# Side-chain swaps in a nanobody against barrier-to-autointegration factor 1

The surface covered by this nanobody was a largely helical face of barrier-to-autointegration factor 1 from Rhabditida. It offered leucines and aromatic rings, bordered by loops and charged side chains. All structures and outcomes here were computed, with each effect inferred by comparing modelled interfaces, and nothing was measured.

Target: MSTSVKHREFIGEPMGDKEVTAIAGIGETYGKKLAEKGYDKAYVLLGQFLLLKKDQEIFIDWLKEEVGVSAQHGKNAAACLHEWTEQYM

Starting nanobody: QVQLQESGGGLVQAGGSLRLSCTTSGLEFILLFVSWFRQAPGEEREFVGAILDFNGRTDYADSVKGRFTISRDNAKNTFYLQMNSLKTEDTAVYYCAAAVMPPSRGYIVEEYWGQGTQVTVSS

Folding the sequences together gives this model.
């Protein structure tokens, strides 16, 4: 499958003030680690993605360095955020 | 609506310093980041640097790294661009821009720009 239900739900509306765990690829474990570093809202992680110029590979590496997010989960999060920006930016 | 206003531009000799300010105002919004850009006559608008609002992380163009610093005040309504060791090639109109998500517009991401402030660096 190219996308998950979580992915489709996230991109189906503007993110508002949803928790970071709403982003595909960011489950409870990774979300808690991100929140401990101040990335507790989806929009905060979106801000980081935009600061990295929407470069998915750099963003995936950043997630790995910051909280140990696996390559596959990082890819899911990057794709999810990228598609969200295509629809709501 | 979100409004941005730059100030602090002017004439300065090479080697000197200036601090630009960018004041944000308007209805309630979630601020994602503030960026600074510059445009010299006949040139394309060039990225200078940006600051992520929630934690203050910054990114800079290579041409200004080590000379320019972006900061914010604790109220998060004013952002600064401190420009040190200025060169004649830094002469440009400087713009601030903000990426925001206003609740009144359904939390879509919008970009707002200031009107620009002239910086002229003389030899």
């Amino acid at each position: 499958m190219s996308t998950s239900v979580k992915h489709r739900e996230f991109i189906g509306e503007p993110m508002g003030d949803k928790e970071v765990t709403a982003i595909a690829g960011i489950g409870e474990t990774y979300g808690k680690k991100l929140a401990e570093k101040g990335y507790d809202k989806a929009y905060v992680l979106l801000g980081q993605f935009l600061l990295l110029k929407k470069d998915q590979e750099i963003f995936i590496d950043w997630l790995k360095e910051e909280v140990g997010v696996s390559a596959q989960h990082g890819k899911n999060a990057a794709a999810c955020l990228h598609e969200w920006t295509e629809q709501y930016m | 609506q979100v409004q941005l206003q730059e100030s602090g531009g002017g004439l300065v000799q090479a080697g000197g310093s200036l601090r630009l300010s960018c004041t944000t105002s308007g209805l309630e919004f979630i601020l994602l980041f503030v960026s600074w850009f510059r445009q010299a006559p006949g040139e394309e608008r060039e990225f200078v640097g940006a600051i992520l609002d929630f934690n203050g992380r910054t990114d800079y163009a290579d041409s200004v790294k080590g000379r320019f610093t972006i900061s914010r005040d604790n109220a998060k309504n004013t952002f600064y661009l401190q420009m040190n060791s200025l060169k004649t090639e830094d002469t440009a109109v400087y713009y601030c821009a903000a990426a925001v998500m206003p609740p009144s517009r359904g939390y879509i991401v919008e970009e707002y720009w200031g009107q620009g402030t002239q910086v002229t660096v003389s030899s």

Numbering runs sequentially along each chain and follows no antibody scheme. Target residues are labelled as such, and all others belong to the binder.

At the start, I30, L32 and F33 of CDR1 lay against target Y43 and L50. CDR2 covered target G38, Y39, V44, G47 and L51, with salt bridges to target K53 and E66. CDR3 reached target M15, G16, Y43, W84, Y88 and M89. Each mutant was built on the current lead, initially this design, and compared with it.

## 1. G106S and Y107E

Both swaps were in CDR3, where G106 grazed target P14 and Y107 rested on target G16. The predicted result was a loss of affinity, and the starting design remained the lead.

The mutant could not be placed on the target with confidence. Glutamate may have been unwelcome near target E13 and D17, or serine may have restricted the loop, but the pair could not be separated.

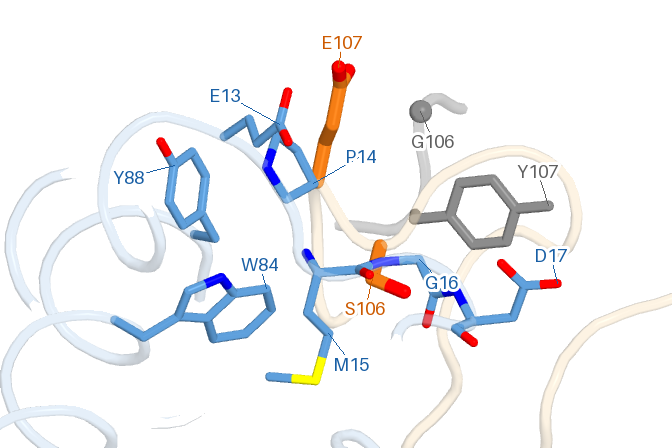
G106S and Y107E laid onto the earlier pose near target E13, P14, G16 and D17, with old side chains gray, new ones orange and target residues blue. The close-ups each come from a single predicted structure, whose polar contacts are dashed; a bond that most other predictions lack is treated as absent in the text.

## 2. R57Y

R57 in CDR2 formed a salt bridge with target E66. Of the two designs, the mutant was predicted to be the better binder by far, and it became the current lead.

Y57 gave up the bridge and packed on target Q48, L51 and W62. L32 gained target G47, and F33 and A50 gained target L51, while F54 left target G38 and D59 left target L51. Burying a ring against leucine and tryptophan was probably worth more than an ion pair competing with water.

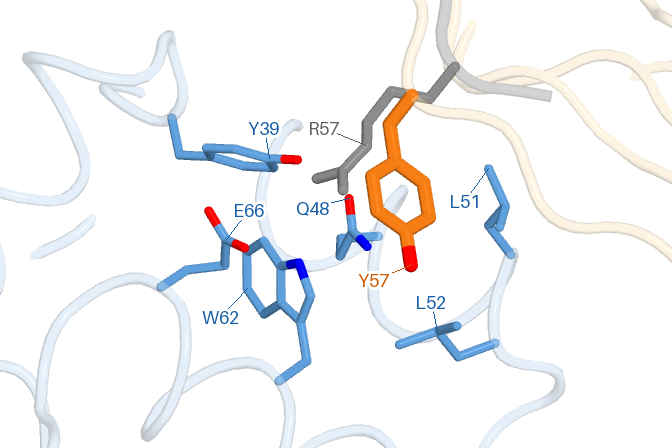
R57Y beside target Q48, L51, W62 and E66.

## 3. E111Q

E111 in CDR3 had no steady contact with the target. Swapping its acid for an amide rendered the binder much less potent in the prediction, and the swap was dropped.

Q111 made no steady contact either, so the contacts did not explain the loss.

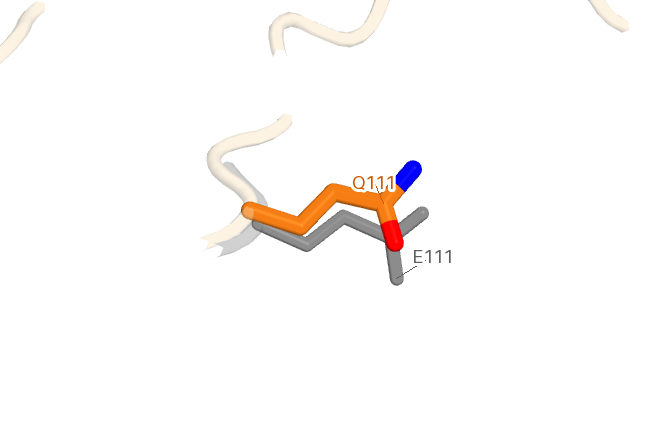
E111Q, with no target residue close enough to draw.

## 4. Y57R and I108P

Y57 sat on target Q48, L51 and W62, while I108 in CDR3 only brushed target Y88. When both swaps were introduced, the modelled complex was far weaker, and the lead stood.

No reliable pose emerged. Arginine undid the earlier gain, which may have been enough, and proline could also have distorted CDR3.

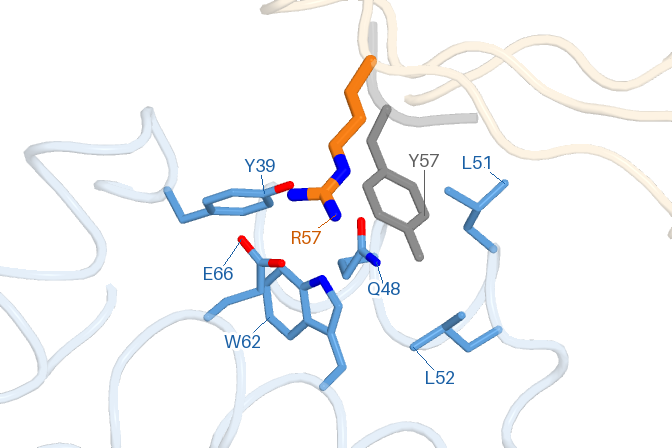
Y57R beside target Q48, L51, W62 and E66.

## 5. F54Q and P102D

F54 in CDR2 lay against target Y43 and V44, and P102 in CDR3 had no lasting contact. With both swaps in place, the mutant was predicted to outbind the current lead, and both were carried forward.

Q54 kept only target V44, and D102 made no steady contact. A ring at 54 seemed dispensable, but the contacts did not account for the gain, and neither swap could be credited alone.

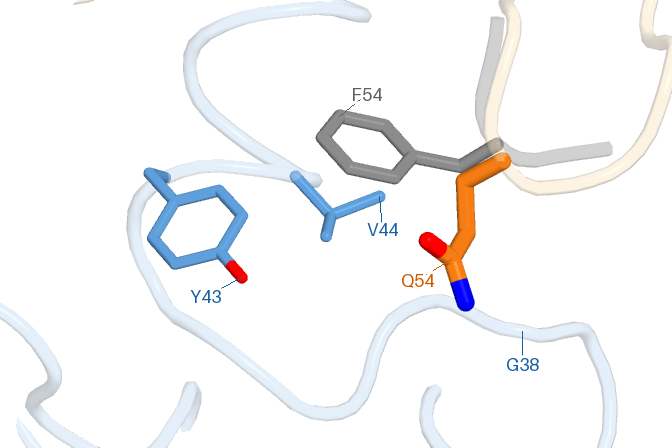
F54Q beside target G38, Y43 and V44.

## 6. Y57H

Histidine replaced the tyrosine that covered target Q48, L51 and W62. Following this swap, the binder was expected to bind much less tightly, so Y57 stayed.

H57 only skimmed target Y39 and Q48. New contacts arose elsewhere, including a backbone hydrogen bond between V109 and target Y88, but L32 left target G47 and D59 lost its salt bridge to target K53. The smaller, more polar ring probably filled the site poorly.

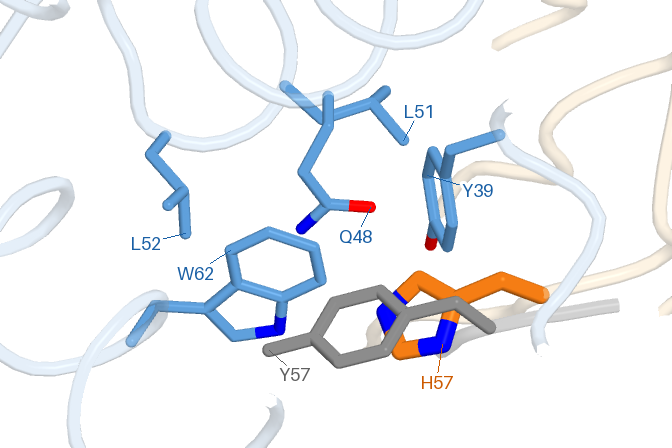
Y57H beside target Y39, Q48, L51 and W62.

## 7. Y57R

Arginine was now tried alone in place of the ring on target Q48, L51 and W62. Predicted affinity fell sharply, and the lead was kept.

R57 packed on target Y39 and recovered the salt bridge to target E66. N55 traded its hydrogen bonds to target Y39 and the target K37 backbone for one to the target G38 backbone. The bridge apparently could not repay the lost ring packing.

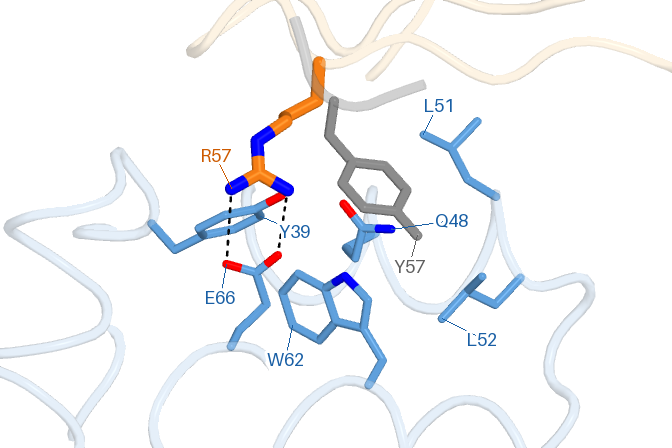
Y57R beside target Y39, L51, W62 and E66.

## 8. Y57Q

This swap put a neutral amide where tyrosine had met target Q48, L51 and W62. Between mutant and current lead, the prediction strongly favored the lead.

Q57 made only glancing contact with target Y39, Q48 and L51. L32 and F33 lost target G47, and L52 lost target L51. The ring thus seemed to help seat its neighbors, which a flexible polar chain did not.

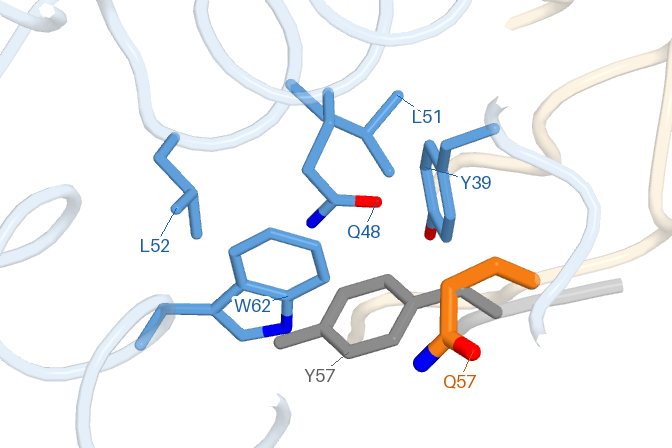
Y57Q beside target Y39, Q48, L51 and W62.

## 9. Q54G and Y57R

Q54 rested on target V44, and Y57 on target Q48, L51 and W62. The pair of swaps made the binder far less potent in the model, and neither was kept.

G54 hardly reached target G38 and V44. R57 again met target Y39 and E66, but also came near the like charge of target K37. Since Y57R alone had already caused a large loss, glycine's share was unknown.

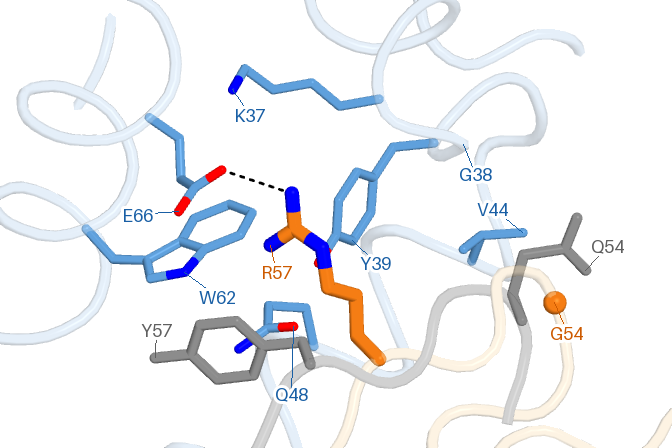
Q54G and Y57R beside target K37, Y39, V44 and E66.

## 10. L32W and L52F

L32 in CDR1 touched target Y43 and G47, and L52 in CDR2 touched target Y39, G47 and L51. When both became aromatic, the computed complex was much weaker, and the leucines stayed.

The pose was too uncertain to assign contacts. Both leucines faced a glycine, which lets a partner approach the helix closely, so larger rings may have crowded that fit. Either swap could have been responsible.

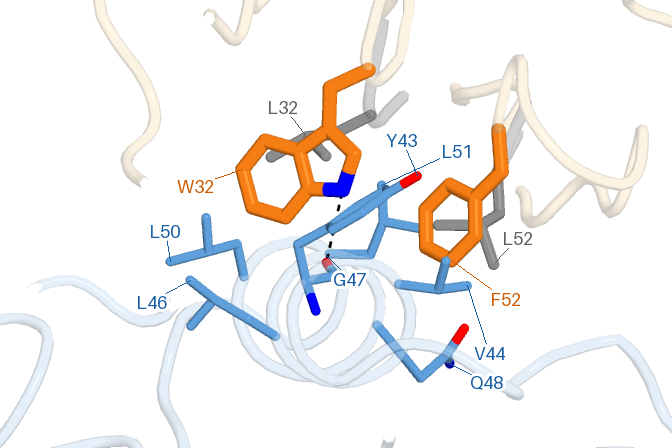
L32W and L52F beside target Y43, G47, L50 and L51.

## 11. L32M and N55W

L32 lay on target Y43 and G47. N55 in CDR2 packed on target Y39 and hydrogen-bonded to it and to the target K37 backbone. With these swaps, the mutant was predicted to fall well short of the current lead and was set aside.

M32 kept target G47 but exchanged target Y43 for L46. W55 packed on target G38 and Y39 and bonded to the target G38 backbone, while framework F47 gained target K53. Losing asparagine's hydrogen bonds was a plausible cost, though the methionine's shift could also have mattered.

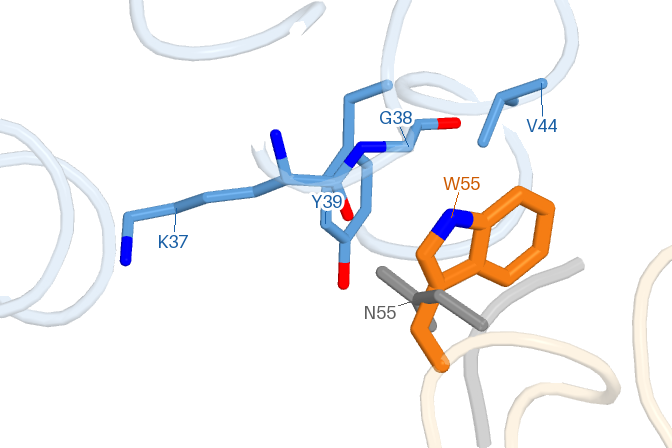
N55W beside target K37, G38, Y39 and V44.

## 12. Y57P

Proline took the place of the tyrosine against target Q48, L51 and W62. After this swap, the binder was expected to hold the target far less tightly, and the lead was unchanged.

P57 had no steady contact, L32 left target G47, and N55 lost its hydrogen bond to target Y39. Gains elsewhere, such as L52 on target Q48, did not compensate. Proline was probably too short to reach the site and may also have strained the backbone.

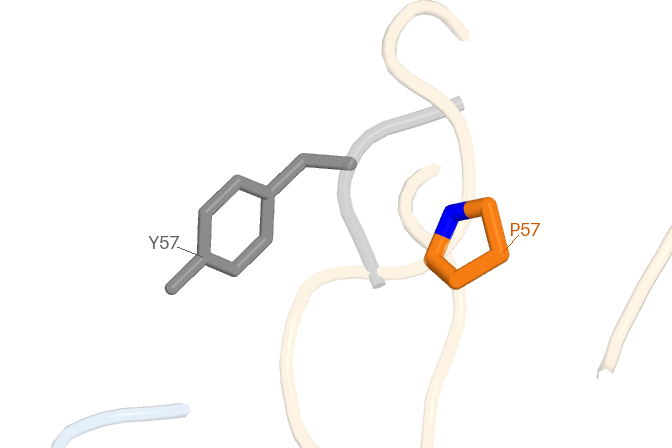
Y57P, with the old binder laid onto the new pose and no target residue close enough to draw.

## 13. Q54A and Y107W

Q54 contacted target V44, and Y107 contacted target G16. The prediction was a gain in affinity, and this mutant became the current lead.

A54 still reached target V44 with just a methyl group. W107 spread across target G16, D17 and Y43. The broader ring may have covered the loop better, or alanine may have spared a polar amide from partial burial, but neither swap was tested alone.

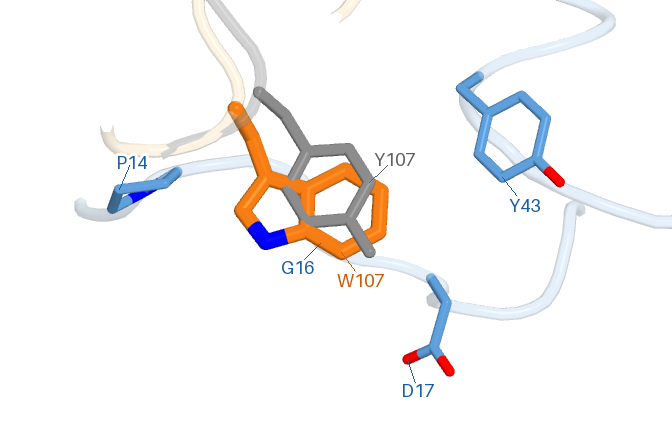
Y107W beside target P14, G16, D17 and Y43.

## 14. Y57S and W107F

Y57 packed on target Q48, L51 and W62, and W107 on target G16, D17 and Y43. Of the two designs, the current lead was by far the stronger predicted binder, and it was retained.

S57 barely met target Y39, Q48 and L51, F107 kept only target G16, and L32 again lost target G47. Earlier single swaps made position 57 the likelier cause, although the smaller ring at 107 may have contributed.

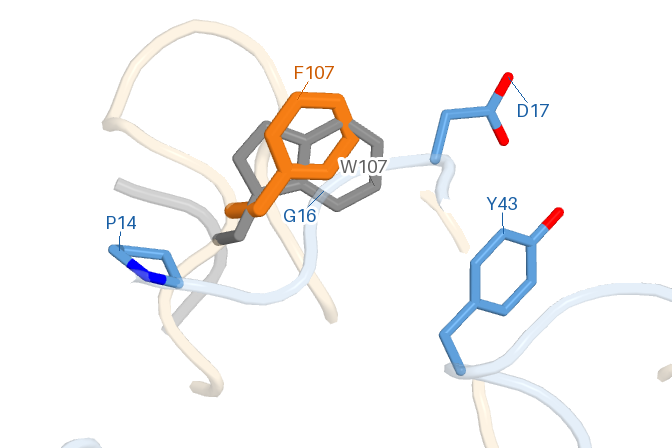
W107F beside target P14, G16, D17 and Y43.

## 15. Y57F

This swap removed just the hydroxyl from the ring on target Q48, L51 and W62. It left the binder's predicted potency about the same, and the lead kept its tyrosine.

F57 held all of those contacts and added target L52. The six-membered aromatic ring therefore seemed to do the work, with little need for the hydroxyl.

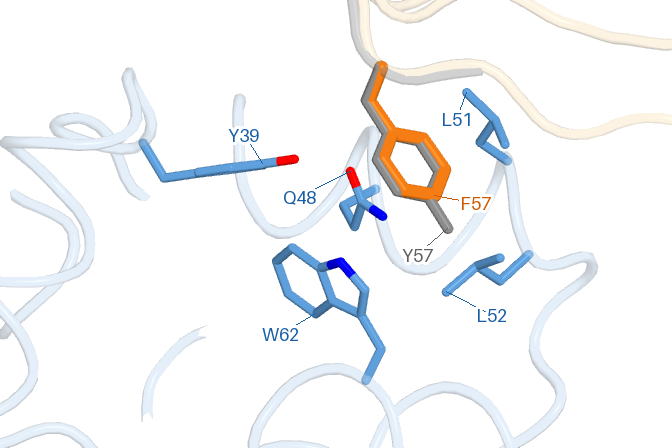
Y57F beside target Q48, L51, L52 and W62.

## 16. Y57H

Histidine again replaced the tyrosine on target Q48, L51 and W62, now alongside A54 and W107. Once it was introduced, the modelled complex was far weaker, and the swap was discarded.

H57 only brushed target Y39, Q48, L51 and W62. L32 lost target G47, D59 lost its bridge to target K53, and W107 gained target P14 but left target Y43. Aromaticity alone seemed insufficient without a larger, less polar face.

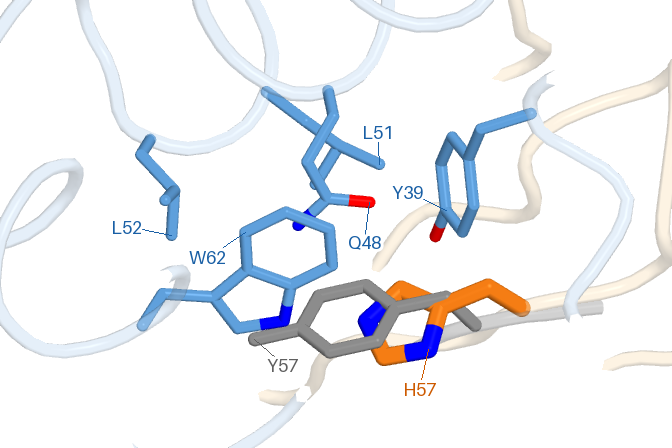
Y57H beside target Y39, Q48, L51 and W62.

## 17. L52F and G106M

L52 sat against target Y39, G47 and L51, while G106 scarcely touched target P14. With both enlarged, the mutant was predicted to underperform the current lead badly, and it was not kept.

F52 added target V44 and Q48 to its contacts, and M106 packed on target P14. However, A54 lost target V44 and V109 lost target W84. The added bulk may have displaced useful packing, though which swap did so was unresolved.

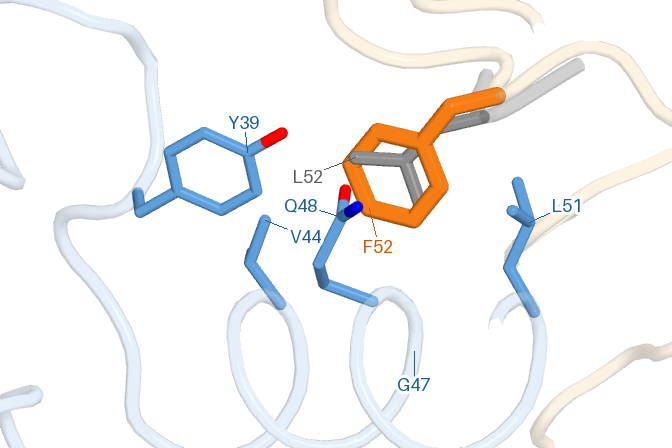
L52F beside target Y39, V44, G47, Q48 and L51.

## 18. I51M and W107Y

I51 in CDR2 grazed target L51, and W107 covered target G16, D17 and Y43. Following these swaps, the binder was expected to bind about as tightly as the current lead, which stayed in place.

M51 remained marginal against target L51, and Y107 packed on target P14 and G16. Unless methionine masked a loss, tyrosine served about as well as tryptophan, a further reason not to credit W107 alone for mutant 13.

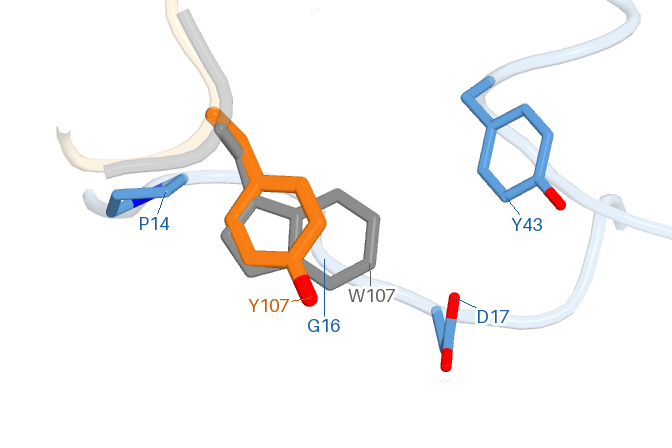
W107Y beside target P14, G16, D17 and Y43.

## The final design and what the target favors

The best design overall was mutant 13, which differed from the start by F54A, R57Y, P102D and Y107W. It had a confidently modelled interface and was predicted to bind far better than the starting nanobody.

Final nanobody: QVQLQESGGGLVQAGGSLRLSCTTSGLEFILLFVSWFRQAPGEEREFVGAILDANGYTDYADSVKGRFTISRDNAKNTFYLQMNSLKTEDTAVYYCAAAVMDPSRGWIVEEYWGQGTQVTVSS

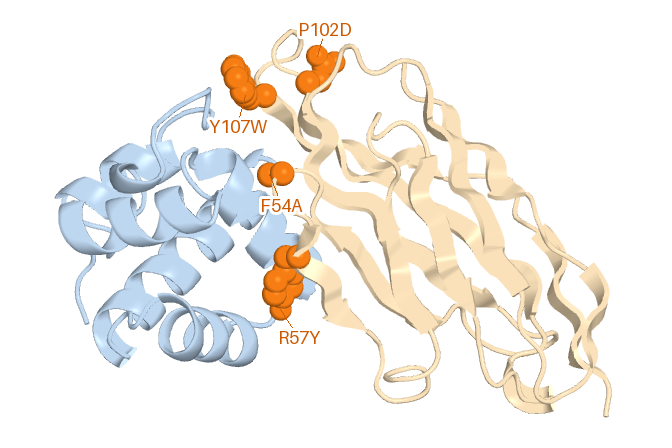
The whole final complex, with the target pale blue, the binder pale orange and side chains that differ from the start shown as orange spheres.

Above all, the predictions favored tyrosine or phenylalanine at binder position 57, against target Q48, L51 and W62. Around it, the final model placed I30, L32, F33, A50, L52 and M101 as nonpolar cover for the target's helical face around Y43, G47, L50 and L51, with V109 on target L50, W84 and M89. N55 hydrogen-bonded to target Y39 and the target K37 backbone, while D59 paired with target K53 and F47 packed against that lysine. Many of these positions were never varied, so their roles rested on the model alone.

Alanine was enough at 54 to reach target V44, and tryptophan or tyrosine suited 107, over the target loop at G16. D102 was carried along without a demonstrated role.

The predictions argued against arginine, histidine, glutamine or proline at 57, and probably serine, even where a salt bridge was on offer. They also favored keeping E111, for reasons the contacts did not reveal. On weaker evidence from paired swaps, they discouraged replacing L32, L52, N55 or G106 with larger residues, placing an acid at 107, or putting proline at 108.